# Mutations in a nanobody designed against a Verrucomicrobiota plasmid stabilization protein

Target, a plasmid stabilization protein from Verrucomicrobiota: MSVEVFPAARERLIAIWQYTAETWGDEQADQYVGDLVAHARVLASRKPFWRPVKEHGFHGVFCSRFRHHHLFFREFPDGGIGVLSILHESMELPHRLKEDMGAE

Starting nanobody (VHH): EVQLVESGGGLVQPGRSLTLSCAASGFTVSDAIVGWYRQAPGKQRELVAAILLQGTYYADSVKGRFTISRDNAKNSIYLQMNSLRPEDTALYYCAAFIWTGNAQRYWGQGTQVTVSS

The two are predicted to dock like this:
Amino acid sequence: MSVEVFPAARERLIAIWQYTAETWGDEQADQYVGDLVAHARVLASRKPFWRPVKEHGFHGVFCSRFRHHHLFFREFPDGGIGVLSILHESMELPHRLKEDMGAE
Amino acid sequence: EVQLVESGGGLVQPGRSLTLSCAASGFTVSDAIVGWYRQAPGKQRELVAAILLQGTYYADSVKGRFTISRDNAKNSIYLQMNSLRPEDTALYYCAAFIWTGNAQRYWGQGTQVTVSS
């Protein structure tokens, strides 16, 4: 199944890479971002474990945790997923997610 | 097939300038984390410069002297190296971290830069 990374999520991946590289080095950044994307690829086959985003305005949006980040995504009609945002657990998640969905 | 082809290396005198070019194919450079690495004899490969969404990264040893740039129309990245020093002597690699498909870093074959009198 395909994984599409939407523009806002792409920006979040680059920012995660940069922070990780500045803190722990570029090899760790490659590994962490690679593992994040690998997690996203597995999500389409783990639909029973998807957690709906409960806040108002997020109908059809799901989330999944990978270490210190939450991936937010939708299902496509063909069974693939579209990653809408990837937010650090310390962020104001509903507000930041709304920004990322609107920035499309 | 992802390919990265470097060019522009050579032998130059200290204080001179050199521009490295990297032609990319098999992916779009704006969809990846792209940069230049270098490896001096007996040392580990190190990140020299990278293009990020909100700016650029430079190693401290090259700040103010090197400039990375990207030309999306030509699907290419460049490294302008000014005020070259003998310690800049290394094999320079173009590299891209691509998360479409397998999420991994891809490397060019490298172009040699030698700075000596």

The site was largely helical. It combined hydrophobic target residues (Val5, Leu13, Ile14, Trp17, Val33 and Val37) with acidic ones (Glu11, Glu22, Asp26 and Asp30) and the basic Arg10 and Arg41. All structures and effects reported here were computed rather than measured. Numbering is sequential along each chain, not by an antibody scheme, and residues belong to the binder unless marked as the target's.

In the starting design, Asp31 of CDR1 formed a salt bridge with target Arg10, and Ile33 lay against target Ile14 and Trp17. In CDR2, Leu52 covered target Trp17 and Gln18, and Leu53 met target Glu11 and Ile14. CDR3 supplied packing from Phe97, Trp99 and Ala103, a backbone hydrogen bond from Gly101 to target Arg41, and a salt bridge from Arg105 to target Asp30. Framework residues Tyr37 and Leu47 contacted target Asp26.

Mutant 1. When Phe97 to Leu and Ala103 to Val were introduced into the starting design, predicted binding weakened, and neither was kept. Leu97 still touched target Asp30 but fell short of target Val33, which the phenyl ring had reached. Val103 met target Gly34 and Val37 as alanine had. The lost hydrophobic contact may have mattered, but the two mutations were not separated.

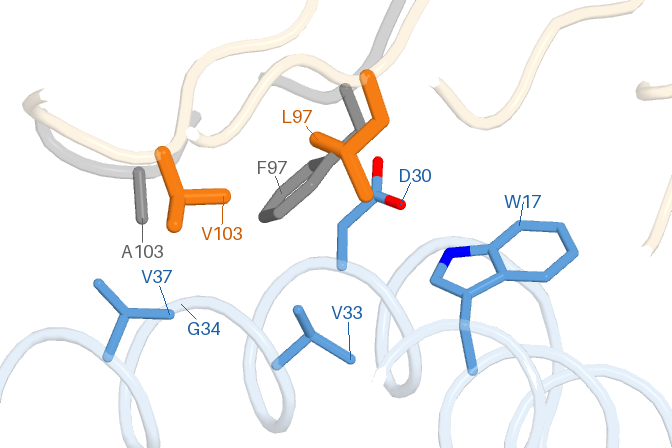
Phe97 to Leu and Ala103 to Val, with old side chains in gray, new ones in orange and target residues, including Asp30, Val33, Gly34 and Val37, in blue. Here and below, any dashes link polar atoms that lie close in one sampled model; a bond that most other predictions lack is treated as absent in the text.

Mutant 2. Once Trp99 to Ile was introduced, the modelled interaction remained about as strong, and the starting design was retained. The indole had covered target Arg10, Leu13, Ile14 and Val37, whereas isoleucine reached only the first two. Ala103 also left target Gly34. Two new contacts may have compensated: Phe97 rested on target Trp17, and Asn102 hydrogen-bonded to target Arg41.

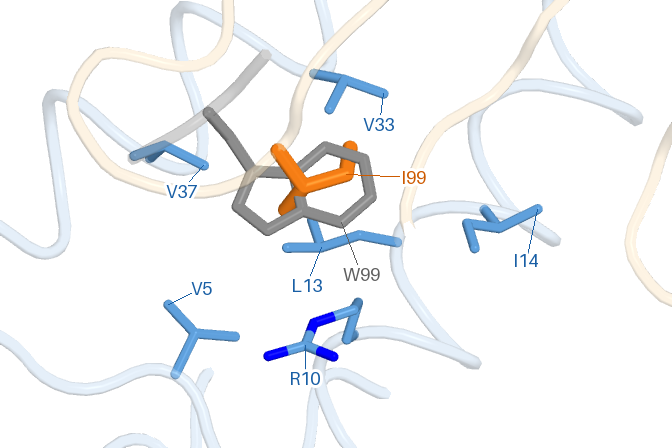
Trp99 to Ile, with target Arg10, Leu13, Ile14 and Val37.

Mutant 3. Leu52 to Gly was expected to weaken the complex greatly and was discarded. Leucine had lain against target Trp17 and Gln18, and without it the binder could not be placed reliably. Glycine has no side chain and loosens the backbone, so it probably removed important packing on the target's indole ring.

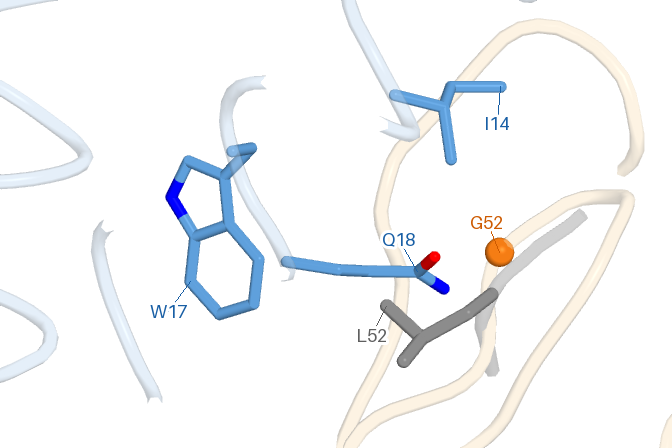
Leu52 to Gly, with target Ile14, Trp17 and Gln18.

Mutant 4. When Ile33 to Leu, Gly101 to Trp, Ala103 to His and Arg105 to Ile were introduced together, predicted binding fell sharply, and none was kept. No dependable arrangement of the complex emerged. The set put bulky rings where small residues had approached target Gly34, Val37 and Arg41, removed the charge paired with target Asp30, and reshaped the side chain facing target Ile14 and Trp17. Any of these could have contributed.

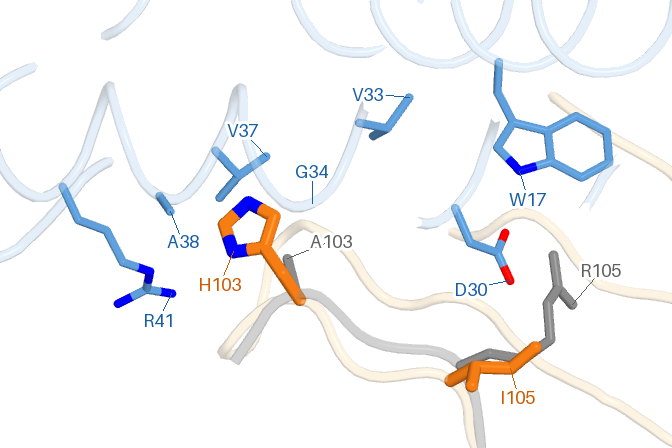
Ala103 to His and Arg105 to Ile, overlaid on the earlier design's pose, with target Asp30, Gly34, Val37 and Arg41.

Mutant 5. Once Arg105 to Lys was introduced, the computed interaction weakened severely, so arginine stayed. Arg105 had both touched target Asp30 and formed a salt bridge with it, while the mutant's position on the target was uncertain. Lysine keeps the charge but is shorter and offers fewer hydrogen bonds, which may have suited this version of CDR3 poorly.

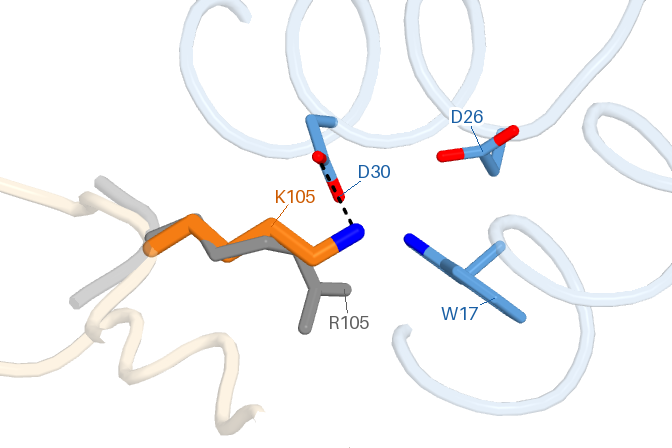
Arg105 to Lys, with target Trp17, Asp26 and Asp30.

Mutant 6. Leu52 to Tyr with Phe97 to Tyr was expected to give a much weaker complex, and the pair was dropped. Leu52 had contacted target Trp17 and Gln18, and Phe97 target Asp30 and Val33, but the mutant yielded no trustworthy contacts. Extra bulk at position 52 or a hydroxyl beside the nonpolar target Val33 could have been responsible.

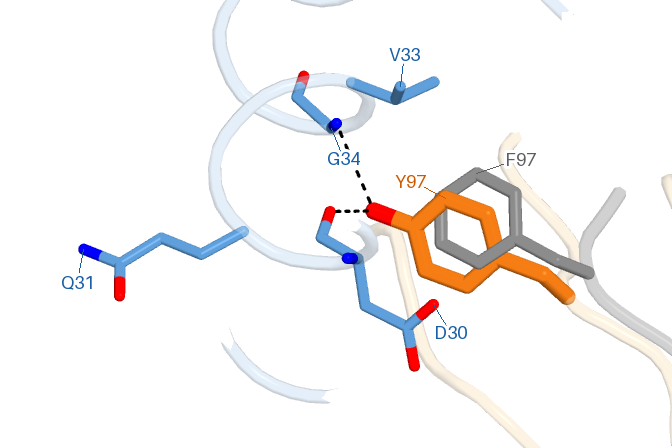
Phe97 to Tyr, with target Asp30, Gln31, Val33 and Gly34.

Mutant 7. When Leu52 to Ile, Leu53 to Thr, Phe97 to Leu and Asn102 to Gln were combined, predicted binding declined, and the starting design remained the best design so far. Ile52 preserved the contacts with target Trp17 and Gln18, but the smaller, more polar Thr53 only grazed target Glu11 and Ile14. Leu97 lost target Val33, and Ala103 lost target Gly34. Position 102 stayed at the fringe of target Arg41. Thinner packing overall was a plausible cause.

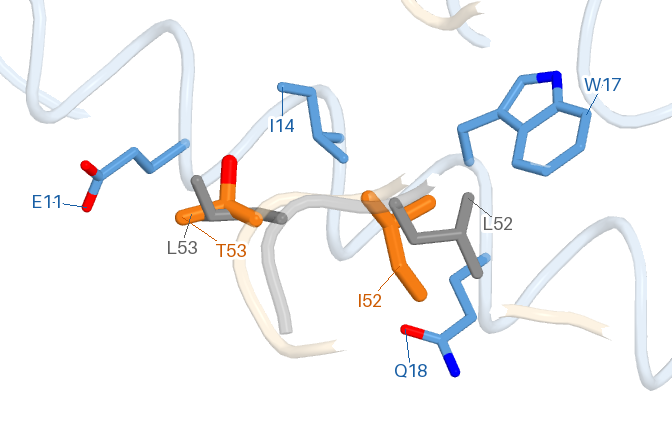
Leu52 to Ile and Leu53 to Thr, with target Glu11, Ile14, Trp17 and Gln18.

Mutant 8. Once Ile33 to Pro and Arg105 to His were introduced, the modelled interaction became far weaker, and both were rejected. The binder had no well-defined placement. Proline may have distorted the backbone facing target Ile14 and Trp17, while histidine, short and mostly uncharged, was unlikely to replace the salt bridge to target Asp30.

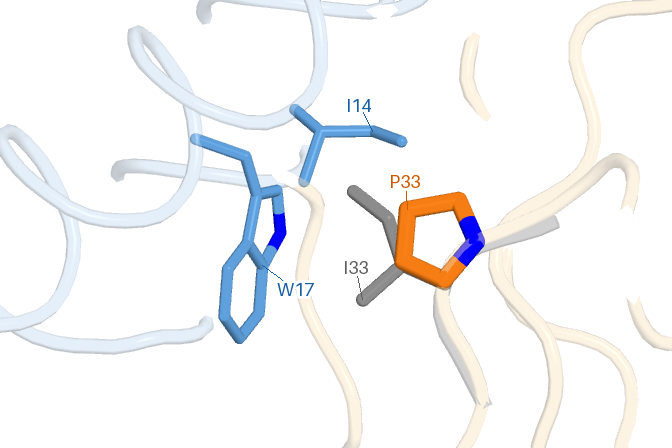
Ile33 to Pro, overlaid on the earlier design's pose, with target Ile14 and Trp17.

Mutant 9. The combination of Ile33 to Val, Thr56 to Pro, Phe97 to Leu and Trp99 to Ile was expected to strengthen the complex, and all four were carried forward. The binder's Val33 kept the contacts with target Ile14 and Trp17, and position 56 had no consistent partner before or after. Leu97 exchanged target Asp30 and Val33 for target Trp17. Ile99 retained target Leu13, traded the indole's other packing for target Val5 and Val33, and made a backbone hydrogen bond to target Arg10. Ala103 lost target Gly34. The smaller side chains may have settled better as a group, but no single mutation could be credited.

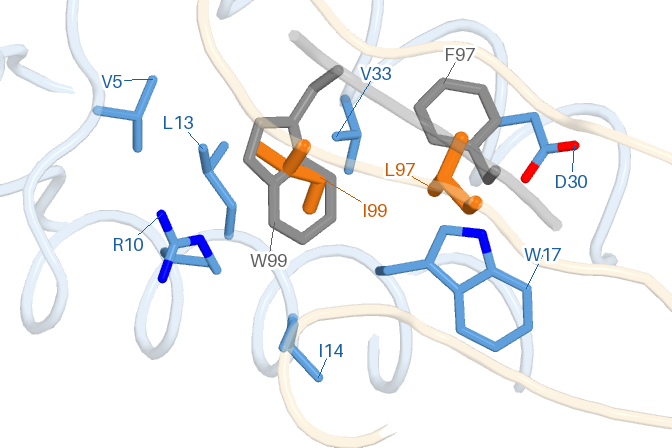
Trp99 to Ile and Phe97 to Leu, with target Val5, Arg10, Leu13, Trp17 and Val33.

Mutant 10. When Ile99 to Val was introduced into the best design so far, predicted binding dropped steeply, so isoleucine was kept. Valine rested on target Arg10 and Leu13 but lost target Val5 and Val33, along with the backbone hydrogen bond. One carbon shorter, it was apparently too small to span this hydrophobic patch.

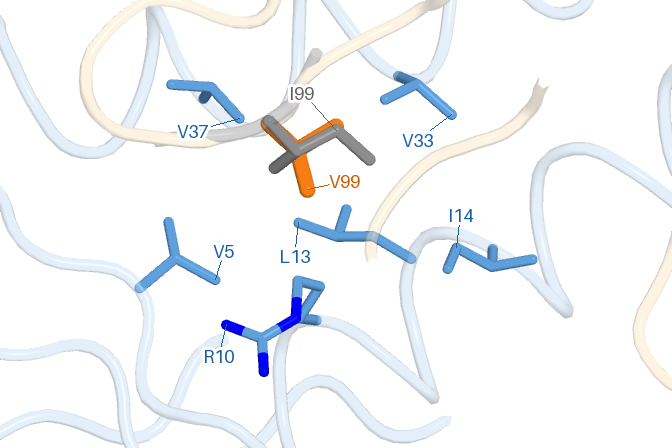
Ile99 to Val, with target Val5, Arg10, Leu13 and Val33.

Mutant 11. Once Arg105 to Lys was introduced into the best design so far, the computed interaction strengthened, and lysine was adopted. It reproduced arginine's packing and salt bridge with target Asp30, while Leu97 gained contact with target Val33. The same mutation had been strongly unfavorable in mutant 5, so its effect seemed to depend on the surroundings established in mutant 9.

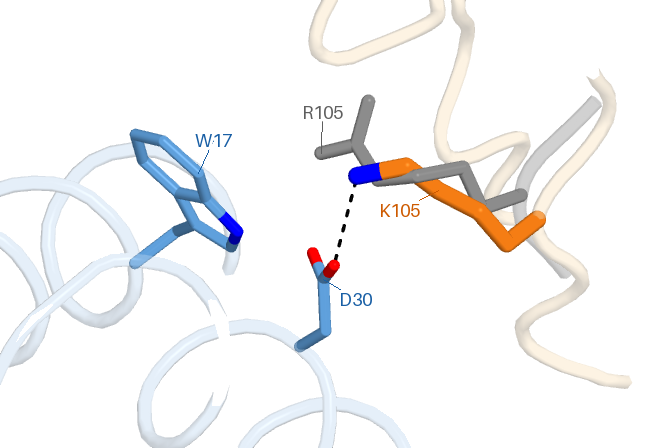
Arg105 to Lys, with target Trp17 and Asp30.

Mutant 12. Leu53 to Val was expected to leave the strength of the complex essentially unchanged and was not adopted. Leucine had reached target Glu11, Ile14 and Ala15, whereas valine retained only target Ile14. The other two contacts therefore appeared to contribute little.

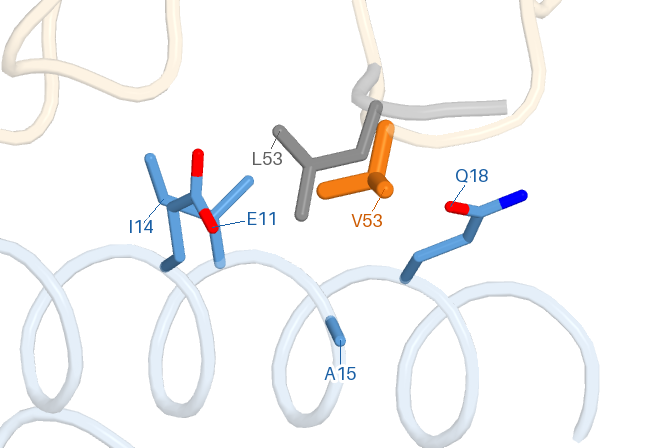
Leu53 to Val, with target Glu11, Ile14 and Ala15.

Mutant 13. When Ala32 to Ser was introduced, predicted binding stayed about the same, and alanine remained. Alanine had only brushed target Ile14, and serine's hydroxyl found no lasting partner on the target. Leu53 lost its contact with target Ala15, again at no evident cost.

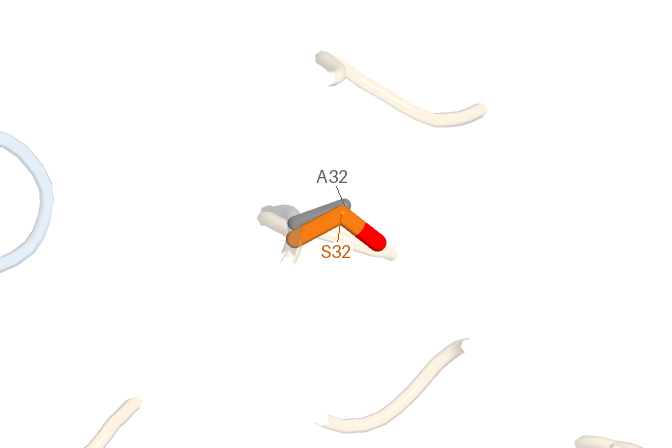
Ala32 to Ser, with no target residue near enough to be drawn.

Mutant 14. Once Leu52 to Ser and Lys105 to Pro were introduced, the modelled interaction weakened drastically, and neither was retained. The complex could not be modelled with confidence. Serine removed the hydrophobic side chain facing target Trp17 and Gln18, and proline removed the charge facing target Asp30 while constraining the backbone. Either might have been enough.

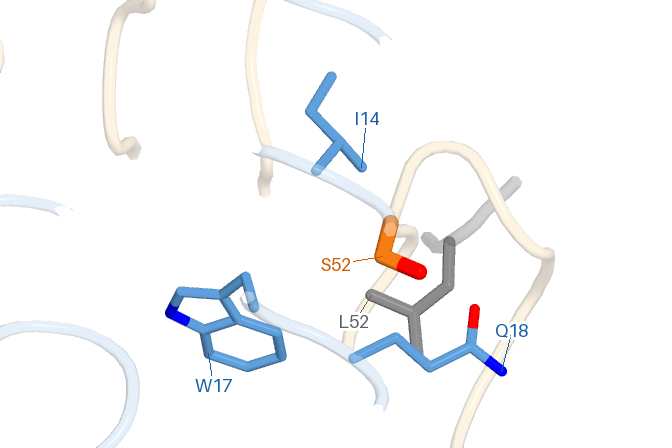
Leu52 to Ser, overlaid on the earlier design's pose, with target Ile14, Trp17 and Gln18.

Mutant 15. Ala32 to His with Gln54 to Arg was expected to strengthen the complex, and this mutant became the best design so far. Glutamine had scarcely reached target Gln18, but the longer arginine lay against it and formed a salt bridge with target Glu22. His32 made only glancing contact with target Arg10 and Ile14. Asp31 gained a backbone hydrogen bond to target Arg10 as Ile99 lost its own, and Leu53 left target Ala15. The new charge pair was the most visible change, although neither mutation was tested alone.

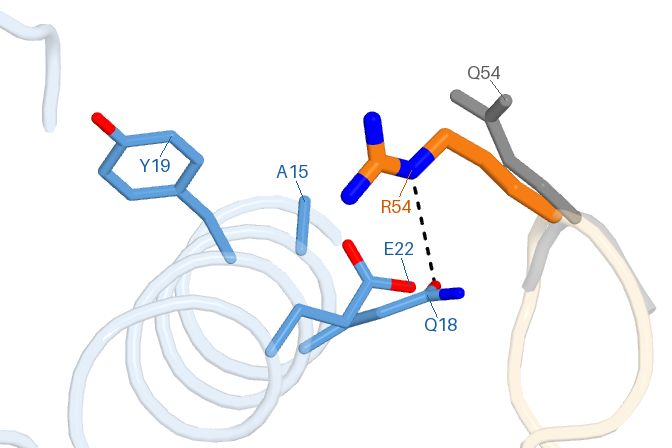
Gln54 to Arg, with target Ala15, Gln18, Tyr19 and Glu22.

Mutant 16. When Asp31 to Pro, Leu53 to Arg, Arg54 to Gln and Gly101 to Arg were introduced, predicted binding was greatly reduced, and the set was discarded. Arg53 gained a salt bridge with target Glu11, but Gln54 lost the one with target Glu22. The backbone hydrogen bonds from position 31 to target Arg10 and from position 101 to target Arg41 also disappeared. Leu97 shifted to target Trp17, and both it and Ile99 lost target Val33. These losses probably outweighed the single new charge pair.

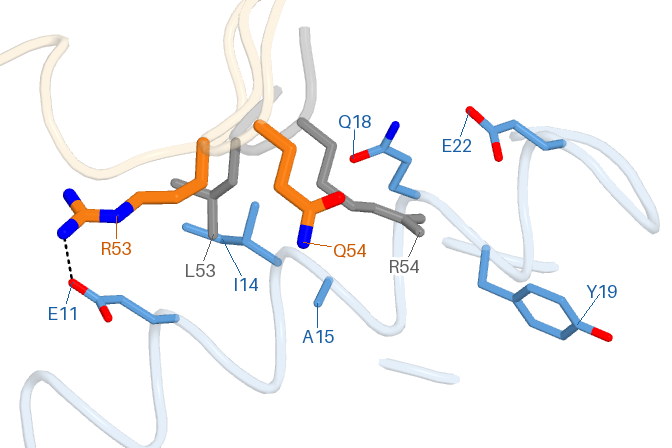
Leu53 to Arg and Arg54 to Gln, with target Glu11, Ile14, Gln18 and Glu22.

Mutant 17. Once Leu53 to Thr and Arg54 to Ala were introduced, the computed interaction persisted at about the same strength, and the pair was not carried forward. Thr53 barely reached target Glu11 and Ile14, and Ala54 gave up the salt bridge with target Glu22 and most contact with target Gln18. His32 settled against target Arg10, perhaps in compensation. The salt bridge thus seemed dispensable, which cautioned against attributing the gain in mutant 15 to Arg54 alone.

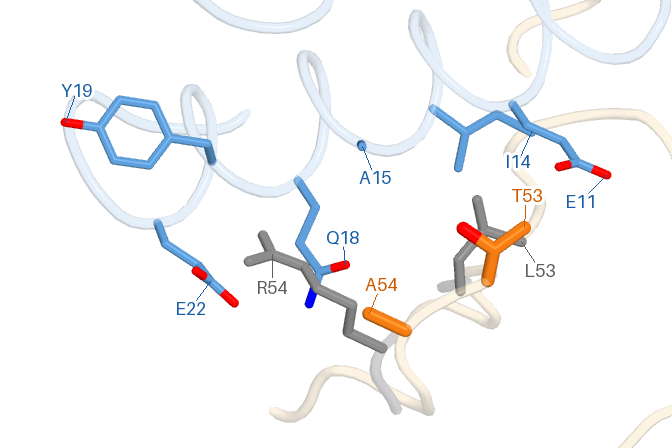
Leu53 to Thr and Arg54 to Ala, with target Glu11, Ile14, Gln18 and Glu22.

Mutant 18. His32 to Ala with Leu97 to Phe, both returns to starting residues, was expected to weaken the complex substantially and was rejected. Ala32 had no stable contact, and Asp31 lost its backbone hydrogen bond to target Arg10. Yet Phe97 touched target Trp17, Asp30 and Val33, where leucine had met only the last, and Ile99 gained target Ile14. The contacts did not readily explain so large a decline.

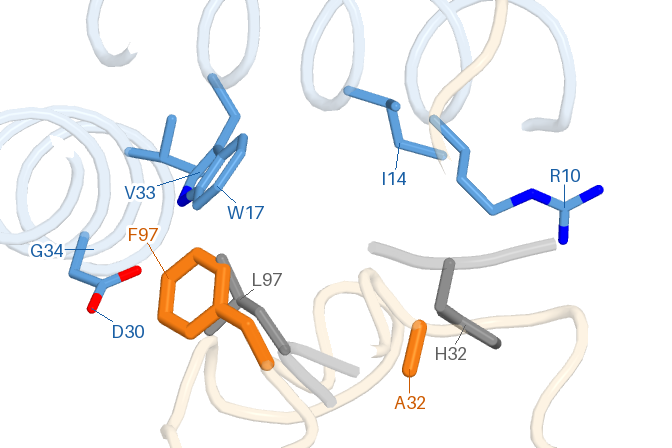
Leu97 to Phe and His32 to Ala, with target Arg10, Ile14, Trp17, Asp30 and Val33.

Mutant 19. When Asp31 to Leu and Leu97 to Val were introduced, predicted binding was much weaker, and neither was kept. No reliable bound structure was obtained. Leucine replaced an acidic residue whose backbone had bonded to the basic target Arg10, and valine may have been too short to reach target Val33. Their separate effects were unknown.

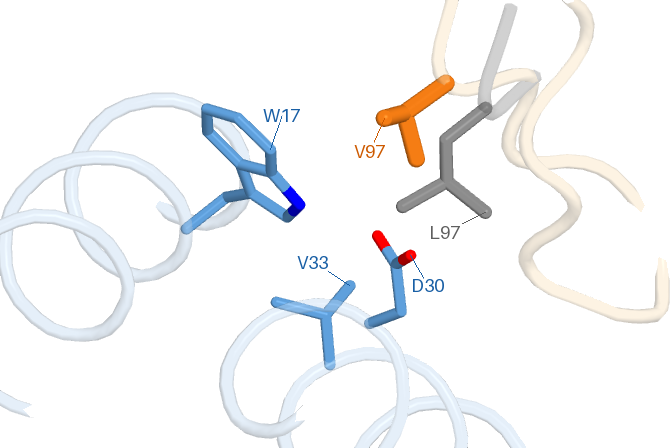
Leu97 to Val, with target Trp17, Asp30 and Val33.

The best design overall was mutant 15, which was predicted to bind far better than the starting design. It carried Ala32 to His, Ile33 to Val, Gln54 to Arg, Thr56 to Pro, Phe97 to Leu, Trp99 to Ile and Arg105 to Lys.

Final sequence: EVQLVESGGGLVQPGRSLTLSCAASGFTVSDHVVGWYRQAPGKQRELVAAILLRGPYYADSVKGRFTISRDNAKNSIYLQMNSLRPEDTALYYCAALIITGNAQKYWGQGTQVTVSS

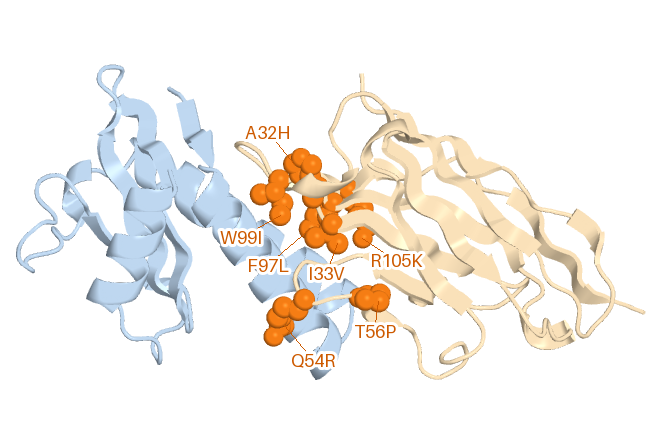
The whole final complex, with the target in pale blue, the binder in pale orange and the side chains that differ from the start as orange spheres.

The predictions favored a binder that met this target's hydrophobic surface with medium-sized aliphatic side chains. The binder's Val33 and Leu52 covered target Ile14, Trp17 and Gln18, while Leu97 and Ile99 covered target Leu13 and Val33. The clearest single-mutation evidence supported Leu52 over glycine and Ile99 over valine, whereas Leu97 was favored only in combination with other mutations.

Around this core, the favored design held a positive charge at position 105 against target Asp30, with the choice of lysine or arginine depending on the rest of the binder. It also kept backbone hydrogen bonds from Asp31 to target Arg10 and from Gly101 to target Arg41, and a small Ala103 against target Val37. His32 and Arg54 were favored as a pair, although positions 53 and 54 tolerated smaller residues. The predictions argued against shortening the side chains at positions 52 and 99. On the less direct evidence of combined mutations, they also argued against removing the charge at 105, placing proline or leucine at 31 or 33, adding bulk at 101 or 103, and restoring an aromatic ring at 97 once the aliphatic core was in place.